Scientist: One target tyrosine meets both helices of this 63-residue minibinder. The target is a co-chaperone DjlA N-terminal domain-containing protein from Cyanophyceae.

Its sequence is: MSSGKSLQTTKYAEYKYNITAPVDFDVAVKYGGALMAIAGADGDLAEKEFQWYVDEQQLLIVDSQEYIETLRKFDWKNANIEELLSGISYDFPMNFRRVMLYQAIKMSRADGTYQEKEKAAVALVLNH

The starting binder is: SLSLKEQISITLERMAAVVDFIDSVESSKPISSEGKRKIEAAFNTLEELQPILLRLIKKEKAQ

Colleague: That is the target's Tyr102. All the structures and outcomes we discuss are computed, with no experiment to confirm them.

Scientist: Binder Lys58, on helix 2, has no stable contact with the target. Is the Lys58→Arg mutant predicted to bind less well than the starting design?

Colleague: Yes, far less well, so the start remains the incumbent, our best design so far. Arginine only grazes target Asn127, and binder Ile39 loses its packing against target Tyr15. The binder may shift, but the local contacts don't explain so large a drop.

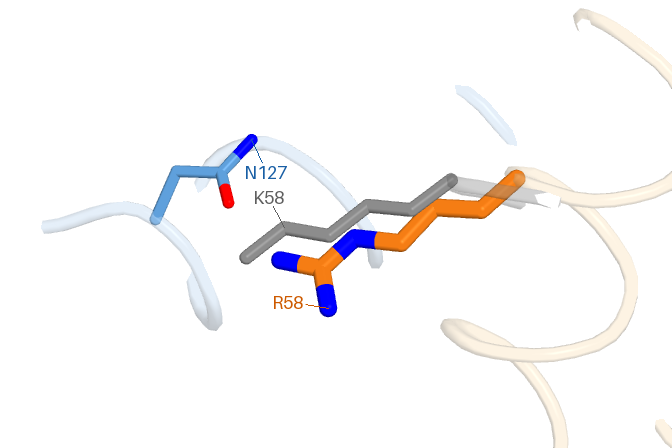
Lys58→Arg near target Asn127, with the old side chain gray, the new one orange and target residues blue. Each close-up shows one of several predicted models, with close polar atoms joined by dashes; the text follows the consensus of the predictions, so the two can differ.

Scientist: Binder Phe43, on helix 2, nestles against target Tyr17, Arg98, Val99 and Tyr102. Would Phe43→Met make predicted binding worse or better?

Colleague: Far worse. The mutant has no reliable placement on the target. A flexible methionine probably cannot replace a flat ring among those tyrosines.

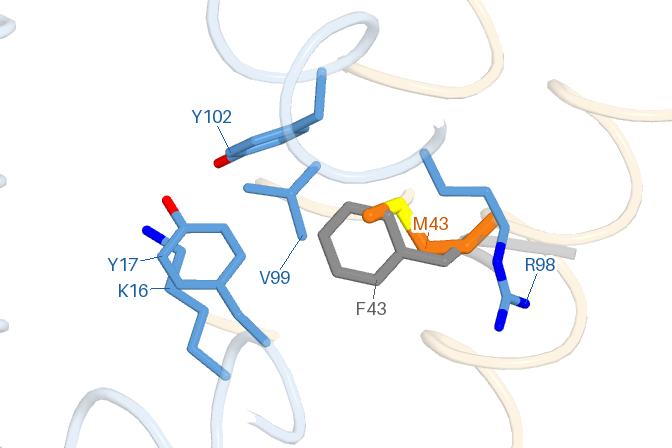
Phe43→Met with target Lys16, Tyr17, Arg98, Val99 and Tyr102.

Scientist: On helix 1, binder Leu12 rests against target Gln115, Glu118 and Lys119. Tell me whether Leu12→Gln is expected to bind more tightly or more loosely.

Colleague: Much more loosely. Glutamine keeps only Lys119, which loses its contacts with binder Ile8, Ile57 and Glu60. Those target residues have polar tips but hydrocarbon stems, and leucine likely suits the stems better.

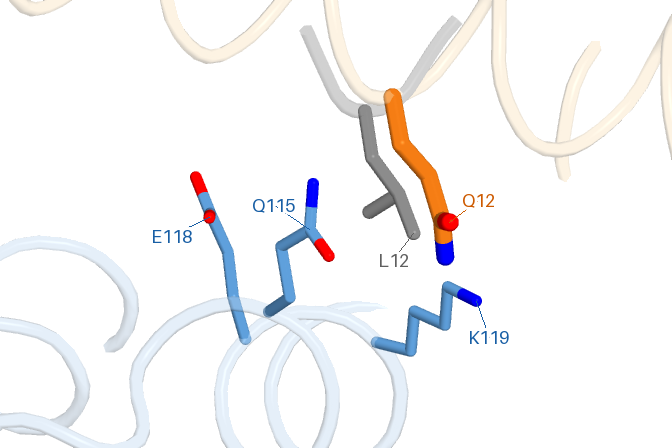
Leu12→Gln with target Gln115, Glu118 and Lys119.

Scientist: Binder Glu47, on helix 2, hydrogen-bonds to target Asn95. Is Glu47→Gln predicted to bind less well than the incumbent?

Colleague: No, better, and the substitution is carried forward. Glutamine gives up that bond and lies against target Arg98. Removing a negative charge near arginine is not an obvious gain, but the neutral amide may pack there more easily.

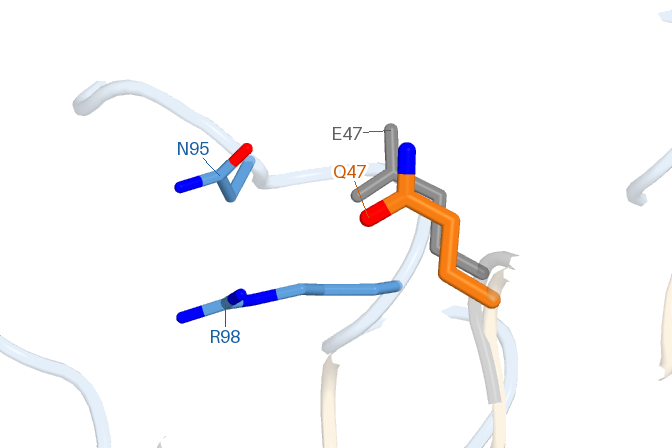
Glu47→Gln with target Asn95 and Arg98.

Scientist: In this new incumbent, binder Phe43 touches target Tyr17, Arg98 and Tyr102. Would Phe43→Met now make modelled binding worse or better?

Colleague: Far worse again. This time methionine reaches the same partners, so their identity doesn't explain the loss. The ring's breadth and rigidity probably matter.

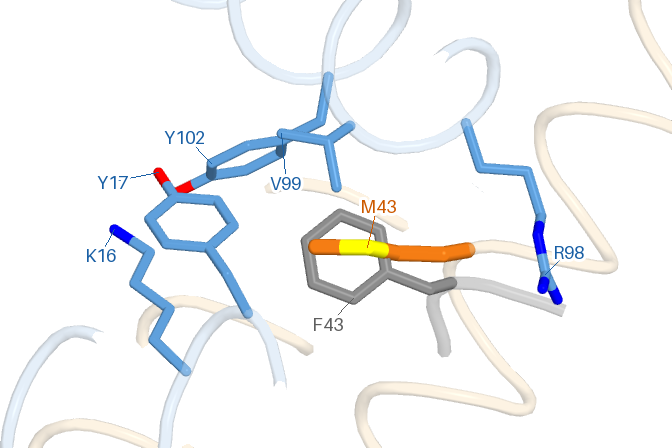
Phe43→Met in the Gln47 binder, with target Tyr17, Arg98 and Tyr102.

Scientist: Binder Ala16, on helix 1, just brushes target Arg109. Is Ala16→Lys expected to bind more tightly or more loosely?

Colleague: Much more loosely, and no dependable bound arrangement emerges. A long, positive side chain may crowd the interface and repel that arginine.

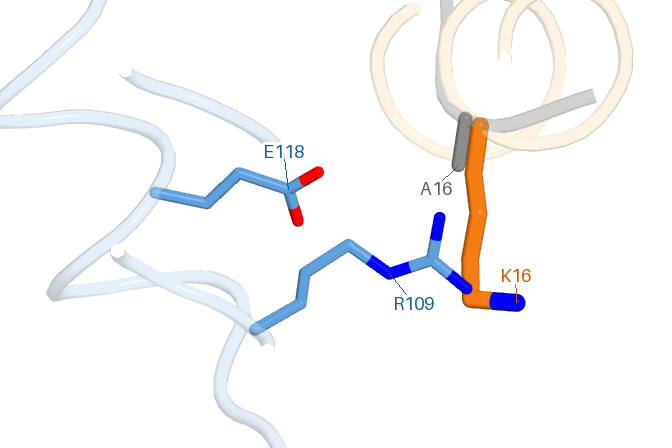
Ala16→Lys laid onto the earlier design's pose, with target Arg109 and Glu118.

Scientist: A turn along, binder Val19 sits against target Tyr102, Ile105 and Lys106. Is Val19→Asp predicted to bind less well?

Colleague: Yes, far less well, and its position on the target becomes uncertain. Burying a carboxylate against tyrosine and isoleucine likely costs more than the nearby lysine could repay.

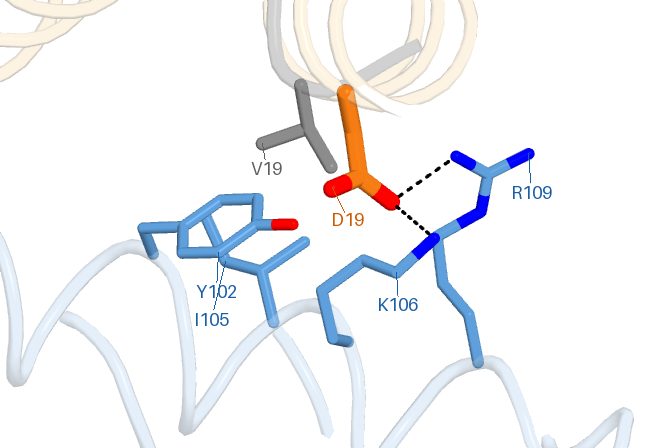
Val19→Asp with target Tyr102, Ile105, Lys106 and Arg109.

Scientist: Binder Ile22, also on helix 1, leans on target Tyr102. Hypothetically, would Ile22→Tyr make binding worse or better?

Colleague: Far worse in the prediction, which yields no convincing complex. The space beside Tyr102 may be too tight for a long ring with a polar tip.

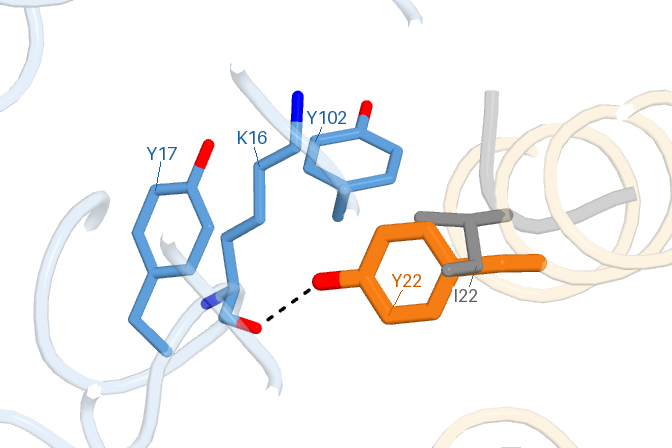
Ile22→Tyr with target Lys16, Tyr17 and Tyr102.

Scientist: On helix 2, binder Glu40 makes only glancing contact with target Asn18 and Arg98. Tell me whether Glu40→Asp is predicted to bind more tightly or more loosely.

Colleague: More tightly, so Asp40 joins Gln47 in the incumbent. Aspartate hydrogen-bonds to Asn18 and forms a salt bridge with Arg98, while binder Leu54 gains contact with target Ala123. The shorter side chain seems to put the same charge where both polar partners can use it.

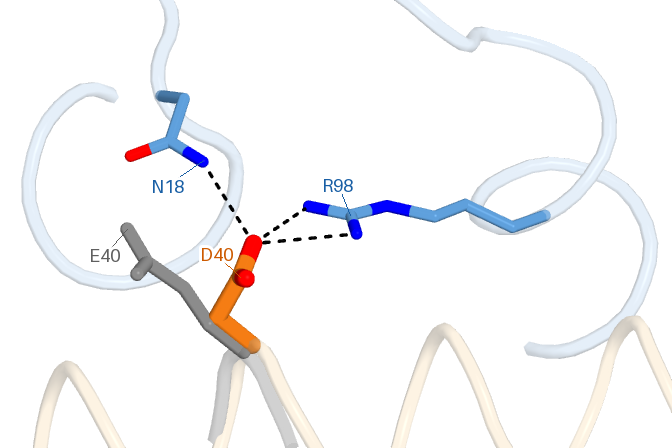
Glu40→Asp with target Asn18 and Arg98.

Scientist: Binder Gln50, on helix 2, touches target Leu101, Val122 and Leu126 and hydrogen-bonds to the Val122 backbone. Is Gln50→His expected to bind less well?

Colleague: No, better, and this mutant becomes the incumbent. Histidine keeps Leu101 and the backbone bond, with its other packing moving to target Val125 and Asn127. Binder Met15 loses contact with Val122, but a rigid ring that still hydrogen-bonds may fit this target loop well enough to compensate.

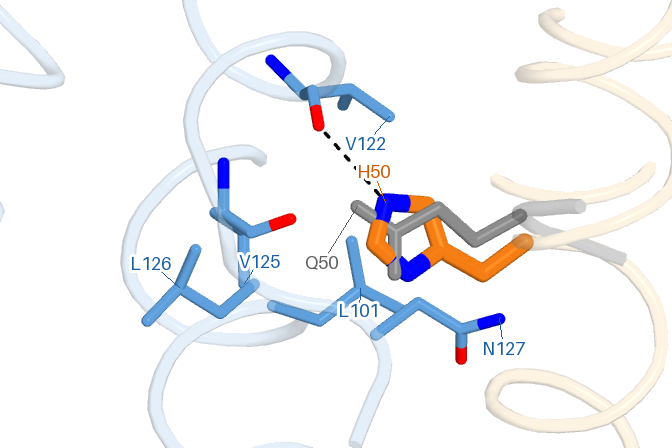
Gln50→His with target Leu101, Val122, Val125, Leu126 and Asn127.

Scientist: Binder Val25, on helix 1, scarcely reaches target Tyr15. Would Val25→Ile make computed binding worse or better?

Colleague: Neither, it is about the same, and valine stays. Isoleucine still only skims Tyr15, though binder Lys36 gains packing against target Glu14. The position is probably too peripheral for an extra carbon to matter.

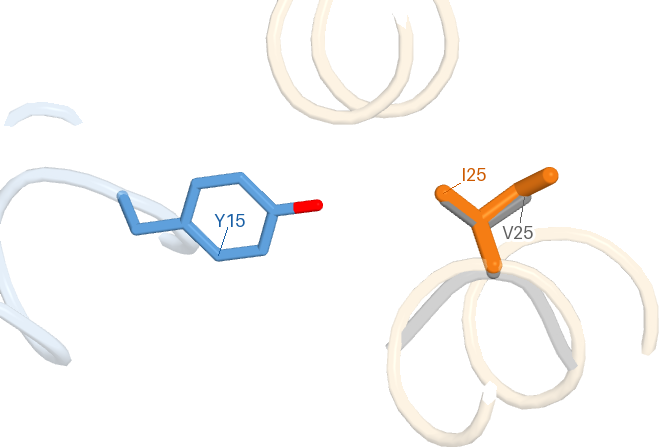
Val25→Ile with target Tyr15.

Scientist: Binder Leu54, on helix 2, now lies against target Ala123 and Asn127. Is Leu54→Glu predicted to bind more tightly or more loosely?

Colleague: More loosely. Glutamate merely brushes target Leu126, and binder His50 loses target Leu101, Val125 and the bond to the Val122 backbone. Leucine's nonpolar packing likely helps hold the neighbouring histidine in place.

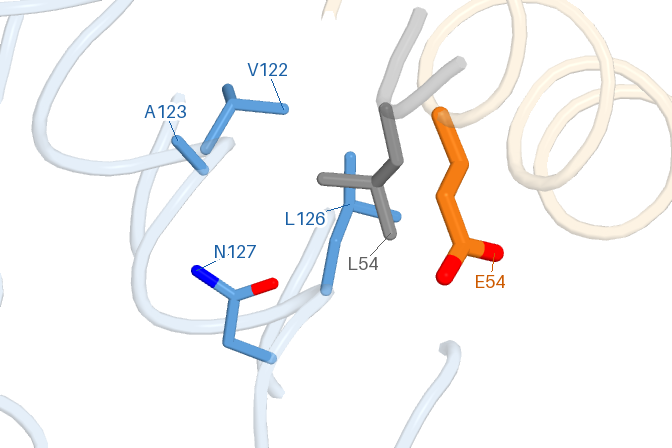
Leu54→Glu with target Val122, Ala123, Leu126 and Asn127.

Scientist: In the middle of helix 2, binder Leu46 meets target Leu101 and Tyr102. Is Leu46→Trp expected to bind less well?

Colleague: Yes, far less well, with no trustworthy placement of the binder. Tryptophan is hydrophobic too, so its bulk is the likely problem.

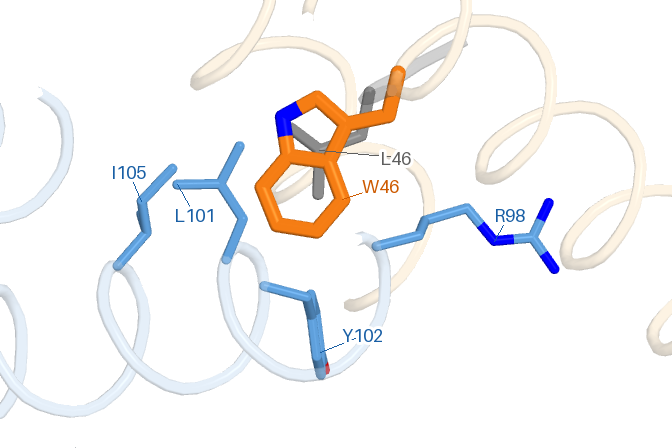
Leu46→Trp with target Arg98, Leu101, Tyr102 and Ile105.

Scientist: Near that helix's end, binder Ile57 rests on target Lys119. Would Ile57→Phe make modelled binding worse or better?

Colleague: Worse. The ring finds no lasting target contact, binder Ile8 loses Lys119, and binder Ser9 loses its hydrogen bonds to target Gln115. The larger side chain may disturb how the binder's two ends sit together on the target.

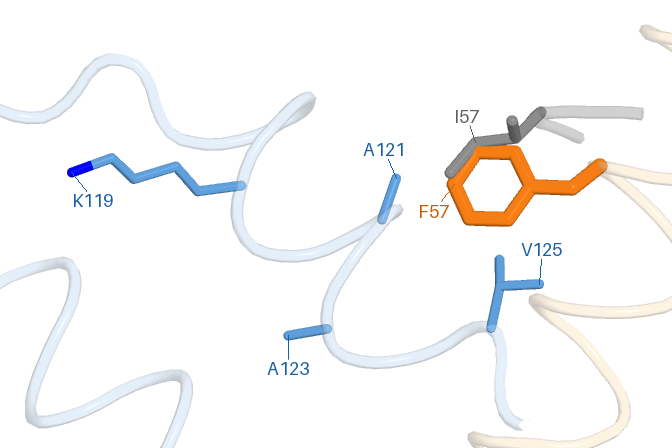
Ile57→Phe with target Lys119, Ala121, Ala123 and Val125.

Scientist: Binder Phe43 still touches target Tyr17, Arg98 and Tyr102. Tell me whether Phe43→Trp is predicted to bind more tightly or more loosely.

Colleague: Much more loosely. Tryptophan keeps those partners, adds target Val99 and hydrogen-bonds to the backbone of target Lys16. Binder Ile22 and Val25 also gain packing on Lys16, and binder Asp23 on Tyr102. However, binder Glu26 loses its hydrogen bond to target Tyr12 and its packing and salt bridge with Lys16. The bigger ring probably rearranges a pocket that phenylalanine fits and methionine fills poorly.

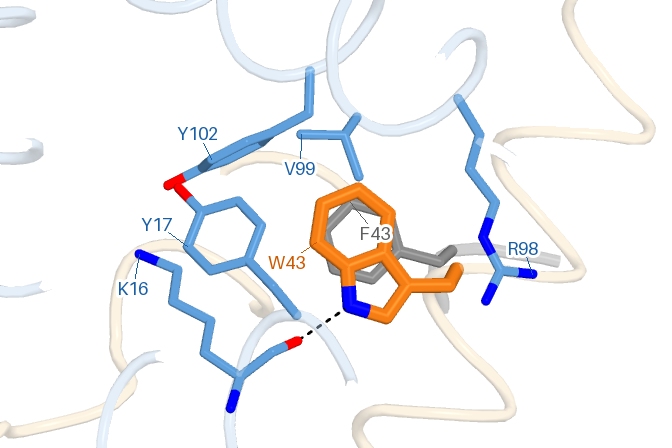
Phe43→Trp with target Lys16, Tyr17, Arg98, Val99 and Tyr102.

Scientist: Next door, binder Asn44 hydrogen-bonds to target Arg98. Is Asn44→Glu expected to bind less well?

Colleague: No, about as well, and the incumbent stands. Glutamate hardly reaches Arg98, which loses its salt bridge with binder Asp40 but gains a hydrogen bond with binder Gln47. Binder Glu26 also comes near the like-charged target Glu56. The gains and losses may roughly cancel.

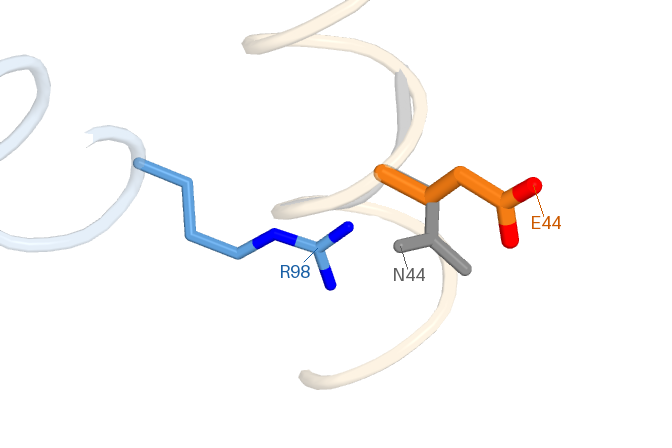
Asn44→Glu with target Arg98.

Scientist: Which design comes out best overall?

Colleague: The one carrying Glu47→Gln, Glu40→Asp and Gln50→His. It is predicted to bind far better than the start, and its interface is modelled with confidence.

Its sequence is: SLSLKEQISITLERMAAVVDFIDSVESSKPISSEGKRKIDAAFNTLQELHPILLRLIKKEKAQ

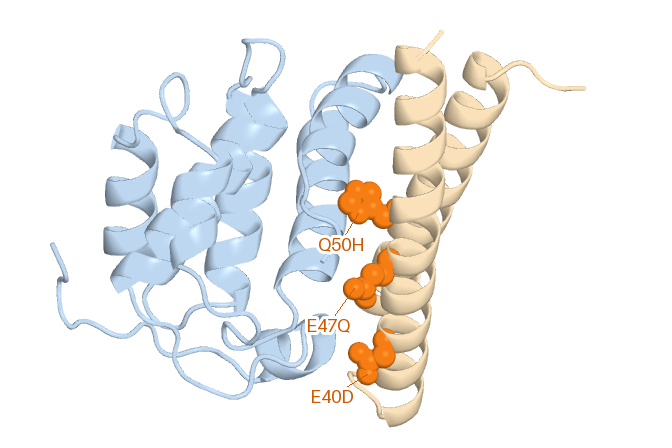
The whole final complex, with the target pale blue, the binder pale orange and binder side chains Asp40, Gln47 and His50 as orange spheres.

Scientist: So what does this target want from a binder?

Colleague: The predictions favor a closely fitted hydrophobic core around target Tyr102, with phenylalanine at binder position 43 and aliphatic side chains at 19, 22 and 46. They also favor aliphatic residues at binder positions 12, 54 and 57, along the target stretch from Gln115 to Asn127.

Around that core, they favor polar groups with suitable reach: a short acid at binder position 40 for target Asn18 and Arg98, a neutral amide at 47, and histidine at 50 by the target's Val122 backbone. Binder Asp20, Asp23, Glu26 and Glu60 pair with target Arg109, Lys106, Lys16 and Lys119, respectively, though no mutant tests them directly. Binder positions 25 and 44 tolerate the substitutions tried.

On the binder, the predictions argue against larger aromatics at 22, 43, 46 and 57, methionine at 43, polar or charged replacements at 12, 16, 19 and 54, and arginine at 58. Overall, they favor fit over added bulk.